Q: The target is a DUF538 family protein from Pentapetalae, possibly a single domain of it: MSSQETKTDQREGAEIYNGGGTICKQKANEILSTMNLPKGLLPLDNMTEIGYNKSTGYVWIKIKNKITHKFKAIGQNVSYDSEVTAFVENRRMRKLSGVKSRELFLWVTIADIAINDQDPTKITFATSTGLSRTFPVTAFEEE
The starting design is a 64-residue minibinder: NGYSADDFRFNTKNPAMRGQLLDMMAEAERMMESGKYSDDELRMIQSGYDILKILLAKFDEANQ

Predicted starting complex, target first:
Amino acid sequence: MSSQETKTDQREGAEIYNGGGTICKQKANEILSTMNLPKGLLPLDNMTEIGYNKSTGYVWIKIKNKITHKFKAIGQNVSYDSEVTAFVENRRMRKLSGVKSRELFLWVTIADIAINDQDPTKITFATSTGLSRTFPVTAFEEE
Amino acid sequence: NGYSADDFRFNTKNPAMRGQLLDMMAEAERMMESGKYSDDELRMIQSGYDILKILLAKFDEANQ
């Protein structure tokens, strides 16, 4: 299967918002809040589009330019490509695309972000192979 | 610098993990050979490389 066919299937029936950055940001915050994820995970003030498929949890976000954001509490730099996609569920983003974390002075692609259900003060960023680091959730709360 | 090998977790049963660690080490080597980095930056990249070596050793130990 091509990535384009998979993308098209996940966007069928989705809500799409492209009326400006404020509307997109409000929708992103609503999705994160509904899924019990901290709003600071997506510090994207330049969104041009957000799509959300409620039945599958699939989200896509388009931003004008790639950005890098520093999470000061933990000294962590995270980059966001011009398009970010994920399946969002309670306390988790899985199959994440378009997000890299600065690890060991290298940019590492993040595939999974999850809050531990047994300890909701902790959030873990993992690669597709399972290499991961855990941080306090408070590092990603909106300022 | 603030990294420690103990800050990281592995999926010790995923054979792709070893390949990822090796790819990261190779990228660090290319960066250090590129001539694009200051002495301070090279020290940081070297420290990350040294941590990757420790992680690789830990992965291999877990799979004995």
Where do they meet?

A: The site spans two stretches of target strand and loop. One holds E103, L104, F105, L106 and V108, and the other runs from T127 to R133. Residues numbered above 100 are the target's, and the rest are the binder's. Every structure and binding outcome here comes from prediction, with nothing measured.

Q: The first round is F8Y, in a binder loop. What does the phenylalanine touch, and how does the swap fare?

A: F8 rests against L104, L131 and R133. With tyrosine, predicted affinity rises. The ring keeps those neighbours and adds a hydrogen bond to E103, so the gain probably comes from pairing a hydroxyl with that carboxylate. F8Y enters the working design.

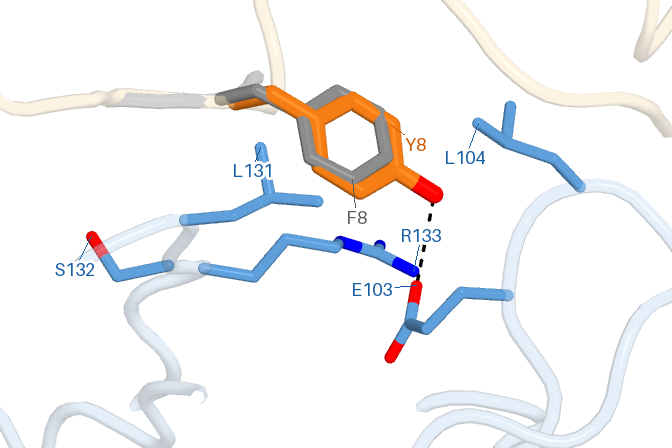
F8Y is shown with the old side chain gray, the new one orange, and target residues E103, L104, L131, S132 and R133 blue. Here and below, any dashes link polar atoms that lie close in one sampled model; the text counts only contacts that most of the models share.

Q: What about R9D, next door?

A: R9 makes a backbone-to-backbone hydrogen bond with S132. Reversing the charge leaves predicted affinity about level, so R9 stays. Aspartate keeps that bond and adds another backbone-mediated link to S132. A main-chain pairing plausibly cares little about the side chain.

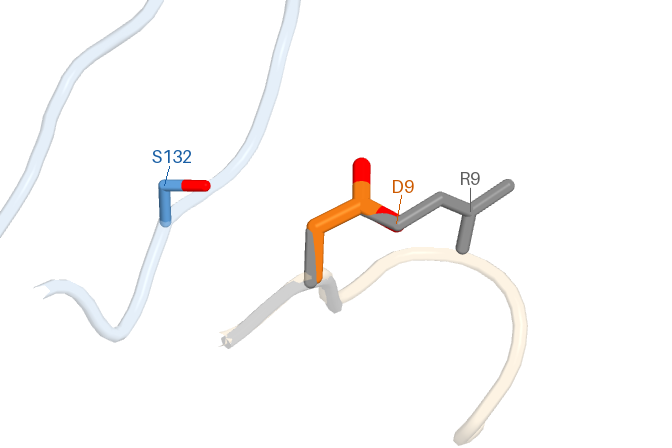
R9D is shown beside target residue S132.

Q: How does G48R go, in helix 2?

A: G48 only grazes L104 and F105. The variant underperforms badly in silico and is dropped. Arginine presses against both residues, while the binder's Y3 shifts toward R133 and both Y3 and Y8 lose packing with E103. A long, charged side chain probably crowds this hydrophobic loop.

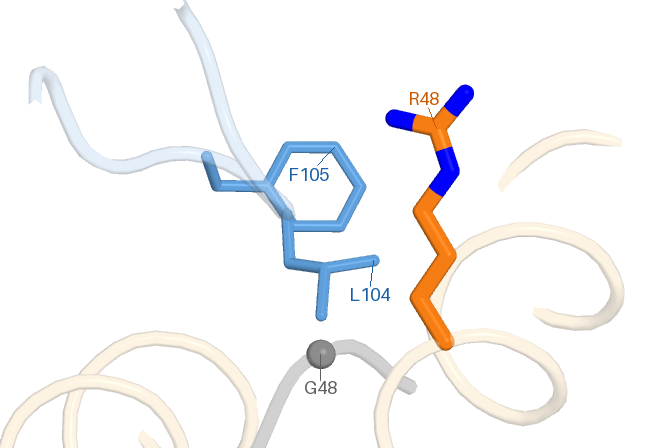
G48R appears with target residues L104 and F105.

Q: And M17L, in helix 1?

A: M17 lies across T129, G130 and L131. The prediction hardly moves, and methionine is retained. Leucine loses G130 but still meets T129 and L131, apparently enough for a similarly hydrophobic side chain to do the job.

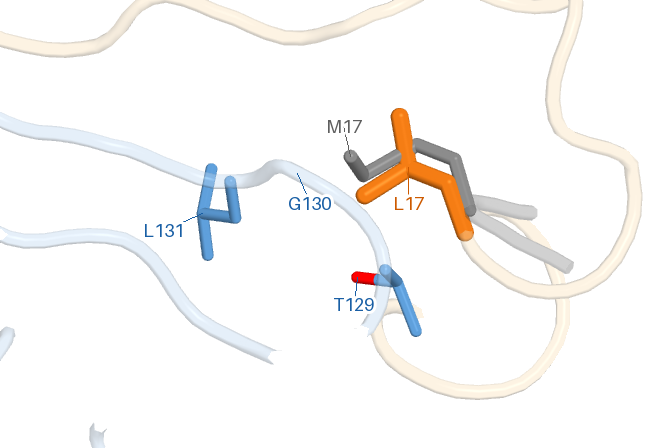
M17L is drawn against target residues T129, G130 and L131.

Q: What happens with G48E?

A: The swap again replaces the glycine that brushes L104 and F105. Predicted affinity falls steeply, so G48 remains. Glutamate contacts L104 and L106 and hydrogen-bonds to the backbone of F105 and L106, but Y8 loses L104 and M31 loses L106. As with arginine, bulk and charge seem to disturb the surrounding fit, at a cost the new bonds do not repay.

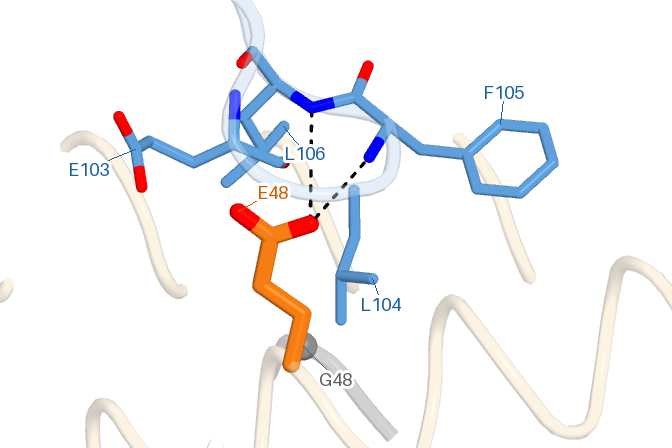
G48E is shown with target residues E103, L104, F105 and L106.

Q: E27D shortens an acidic side chain in helix 1. What follows?

A: E27 leans on L106. The variant performs about as well as the working design in silico and is not adopted. Aspartate scarcely reaches L106, which suggests that this contact contributes little.

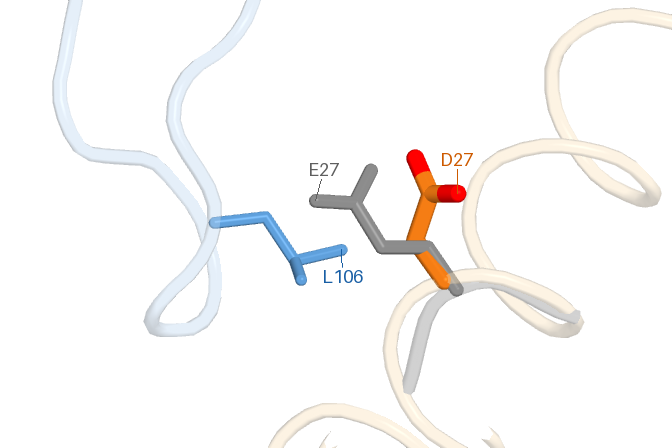
E27D appears beside target residue L106.

Q: What does I51K do?

A: I51, in helix 2, sits against L104. Predicted affinity falls, and the swap is set aside. Lysine still touches L104, while M24 gains V108 and Y3 loses its hydrogen bond to the L104 backbone. The likely cost is placing a charge beside a leucine, which cannot replace the water that the charge gives up.

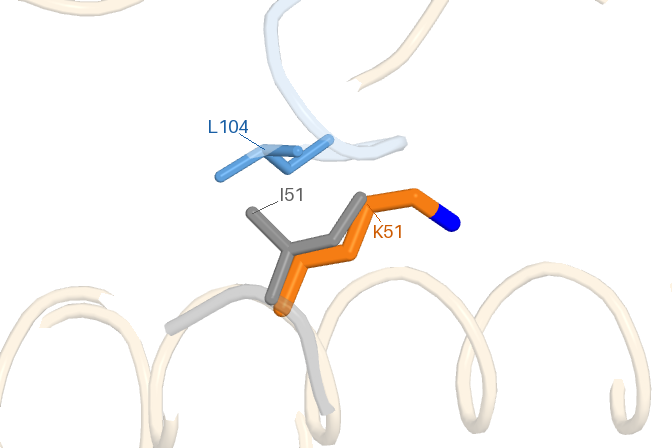
I51K is drawn next to target residue L104.

Q: And the round with M31Y?

A: M31 contacts L106 from helix 1. The result is roughly a tie, so methionine stays. Tyrosine meets the same leucine, and the position seems to have room for either a flexible chain or a ring.

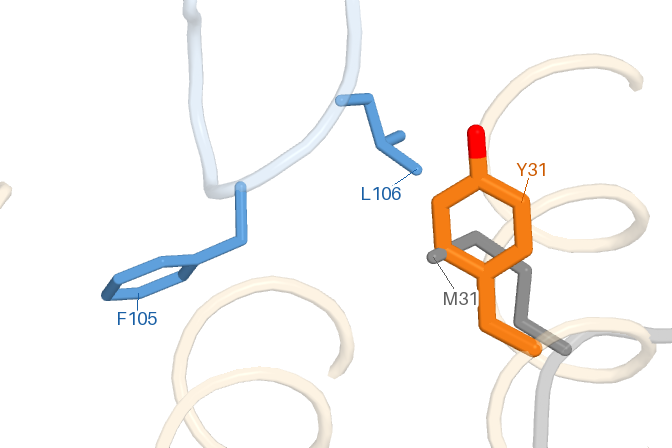
M31Y is shown near target residues F105 and L106.

Q: How does Y8W compare?

A: Y8 nestles among E103, L104, L131 and R133, with a hydrogen bond to E103. Tryptophan underperforms by a wide margin in silico, and Y8 is kept. The indole has the same neighbours but lacks the E103 bond, and Y3 loses its bond to the L104 backbone. Since phenylalanine also does worse than tyrosine, the hydroxyl probably matters, and the larger ring may fit awkwardly too.

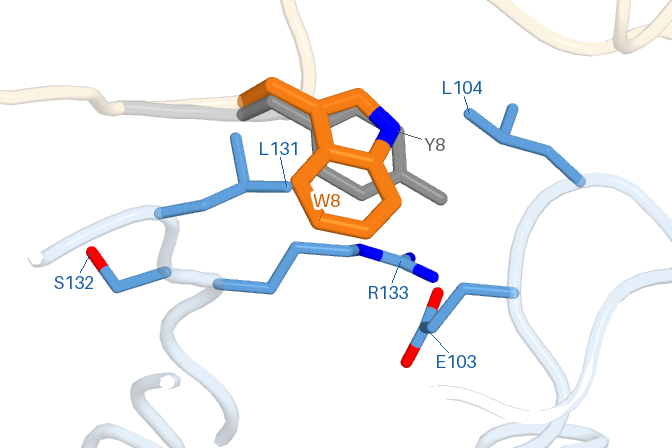
Y8W appears among target residues E103, L104, L131, S132 and R133.

Q: What about Y3I, in the loop near the binder's N terminus?

A: Y3 hydrogen-bonds to the backbone of R102 and L104 and lies along E103, L104 and F105. Predicted affinity is essentially unchanged, and tyrosine stays. Isoleucine makes only glancing contact with L104 and R133, so Y3's interactions appear less valuable than they look.

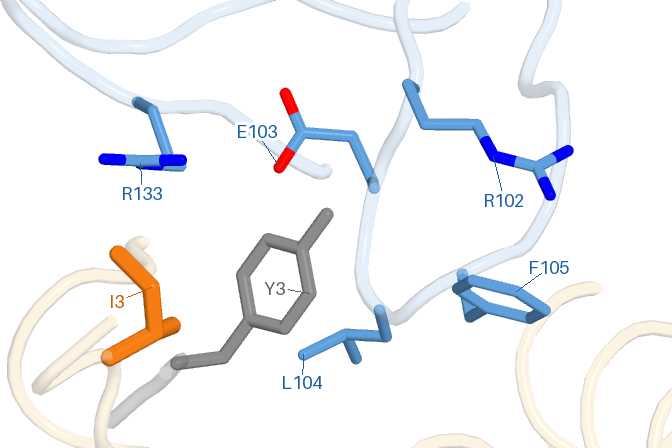
Y3I is drawn with target residues R102, E103, L104, F105 and R133.

Q: A16S adds a hydroxyl in helix 1. What is the result?

A: A16 touches T129. The two designs come out about even in silico, leaving alanine in place. Serine has little contact with T129, so this is probably a peripheral interaction.

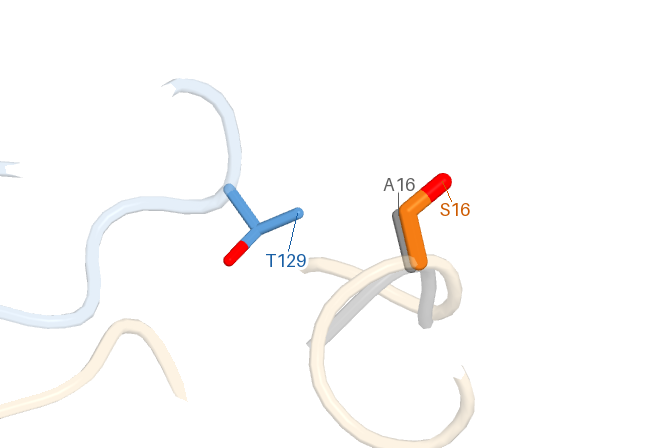
A16S is shown beside target residue T129.

Q: And the same swap further along the helix, A28S?

A: A28 is only just within reach of L106. This variant outperforms the working design in silico, and A28S is carried forward with F8Y. Serine has equally faint contact with L106, while Y3 loses its packing with E103 and its bond to the L104 backbone. The contacts do not explain the gain.

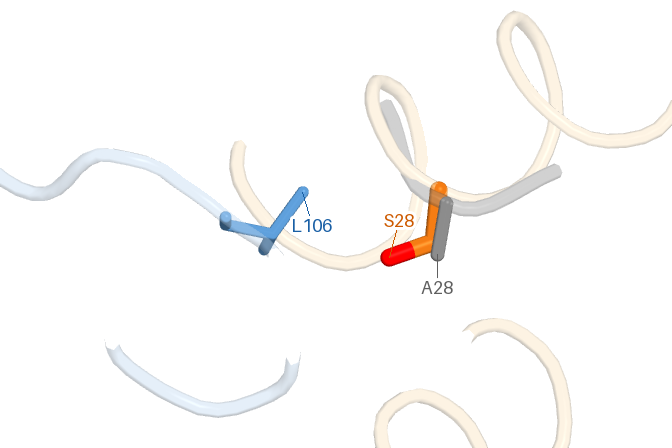
A28S appears near target residue L106.

Q: What comes of M24Y?

A: From helix 1, M24 bridges L106 and L131, joining the two stretches of the site. Predicted affinity falls with tyrosine, so the swap is not kept. The ring reaches both leucines and V108 as well, but M31 loses L106 and the binder's D7 loses R133. A rigid ring may hold this spot at its neighbours' expense.

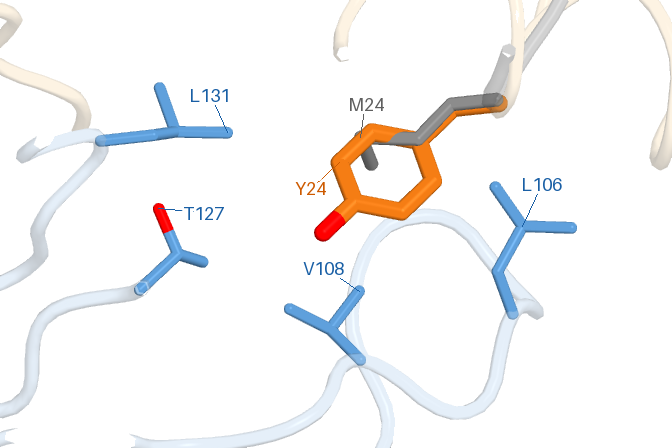
M24Y is drawn among target residues L106, V108, T127 and L131.

Q: And M24V?

A: The comparison is again with methionine spanning L106 and L131. Predicted affinity falls sharply, and M24 stays. Valine keeps only L106, while D7 loses R133, Y8 loses packing with E103, and Y3's backbone partner changes from F105 to R102. Valine is probably too short to make the bridge. Together with tyrosine, it suggests a need for both reach and flexibility.

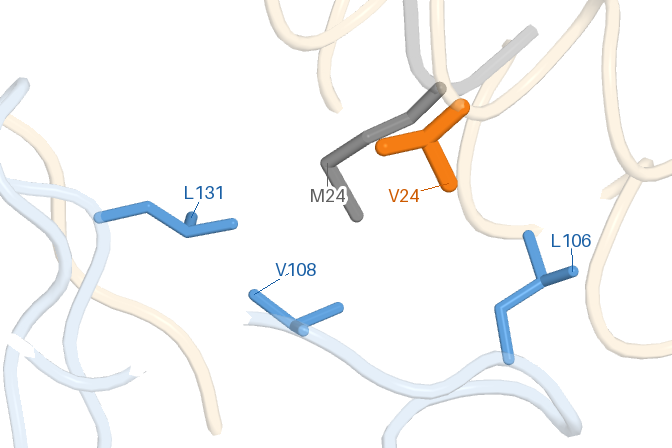
M24V is shown with target residues L106, V108 and L131.

Q: How does R9S fare?

A: R9 pairs its backbone with that of S132. There is no appreciable change in predicted affinity, and arginine remains. Like aspartate, serine preserves the pairing and adds a backbone-mediated bond to S132, again suggesting that the main chain does the work.

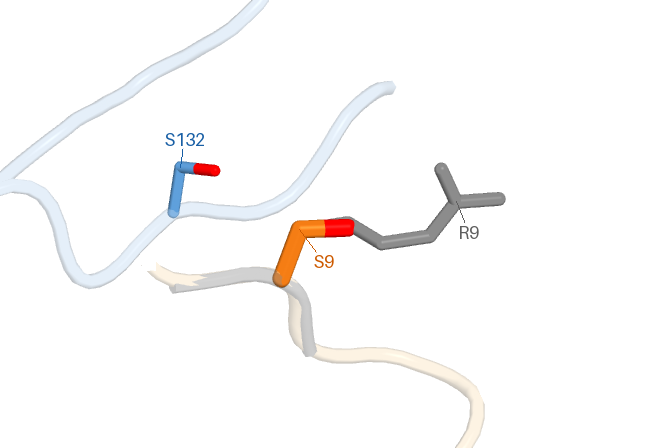
R9S appears next to target residue S132.

Q: What about M44Y, in helix 2?

A: M44 lies against the ring of F105. Tyrosine underperforms in silico and is left out. It still contacts F105, while D7 loses R133 elsewhere. Methionine may mould itself to the ring more easily, though the contacts give no clear cause.

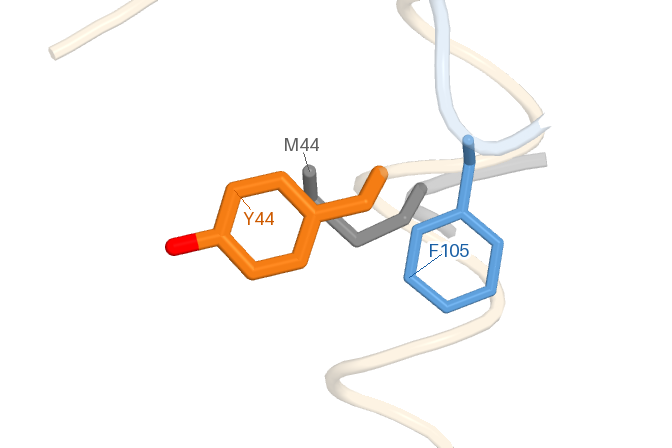
M44Y is drawn against target residue F105.

Q: And I51V?

A: I51 sits against L104. With valine, predicted affinity rises, and the swap joins the working design. V51 touches the same leucine, so the contacts alone do not account for the difference. Given the lysine result, a compact nonpolar side chain may simply fit best.

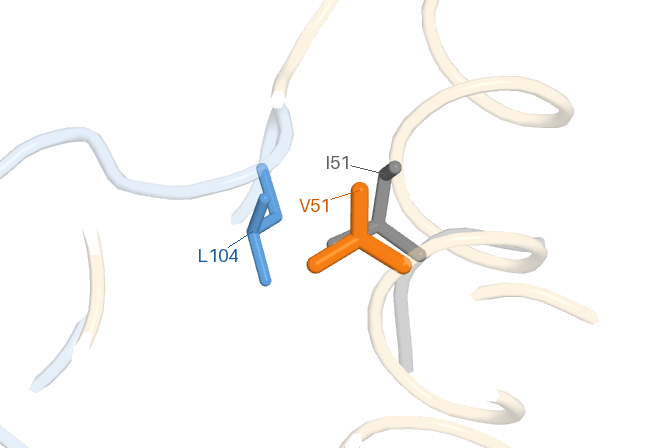
I51V is shown beside target residue L104.

Q: Which design comes out best overall?

A: It is F8Y/A28S/I51V, which far outperforms the start in silico and has a confidently predicted interface: NGYSADDYRFNTKNPAMRGQLLDMMAESERMMESGKYSDDELRMIQSGYDVLKILLAKFDEANQ

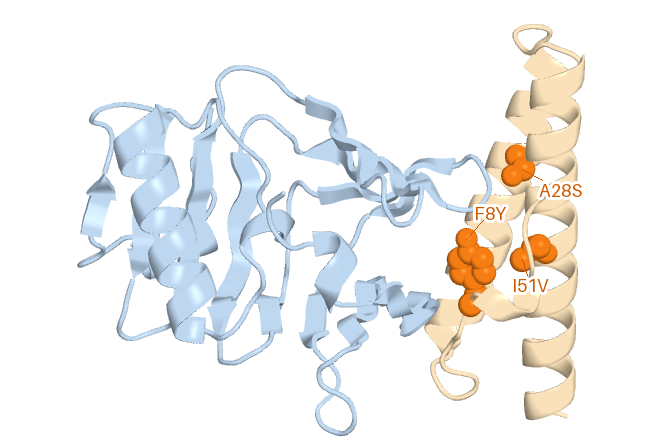
The final complex is shown with the target pale blue, the binder pale orange, and the side chains that differ from the start as orange spheres.

Q: What does this target want from a binder?

A: The predictions favor close hydrophobic cover over L104, F105, L106 and L131, bordered by hydrogen bonds. On the binder, that means tyrosine at position 8 to cover L104 and L131 while bonding to E103, and flexible methionines at 24, bridging L106 and L131, and at 44, against F105. They also favor a small hydrophobe such as valine at 51, glycine at 48 and, for unclear reasons, serine at 28.

The backbone at position 9 pairs with S132 with every side chain tried. N14 and Q20 supply hydrogen bonds around T129, and I45 and L52 help cover F105 and L104, though no swap tests these residues. Positions 3, 16, 17, 27 and 31 tolerate the replacements tried.

The predictions argue against long, charged residues at 48, lysine at 51, tryptophan at 8, valine at 24, and tyrosine at 24 or 44. A side chain that gains contacts can still lower predicted affinity, so each swap is best judged by how the whole interface fits.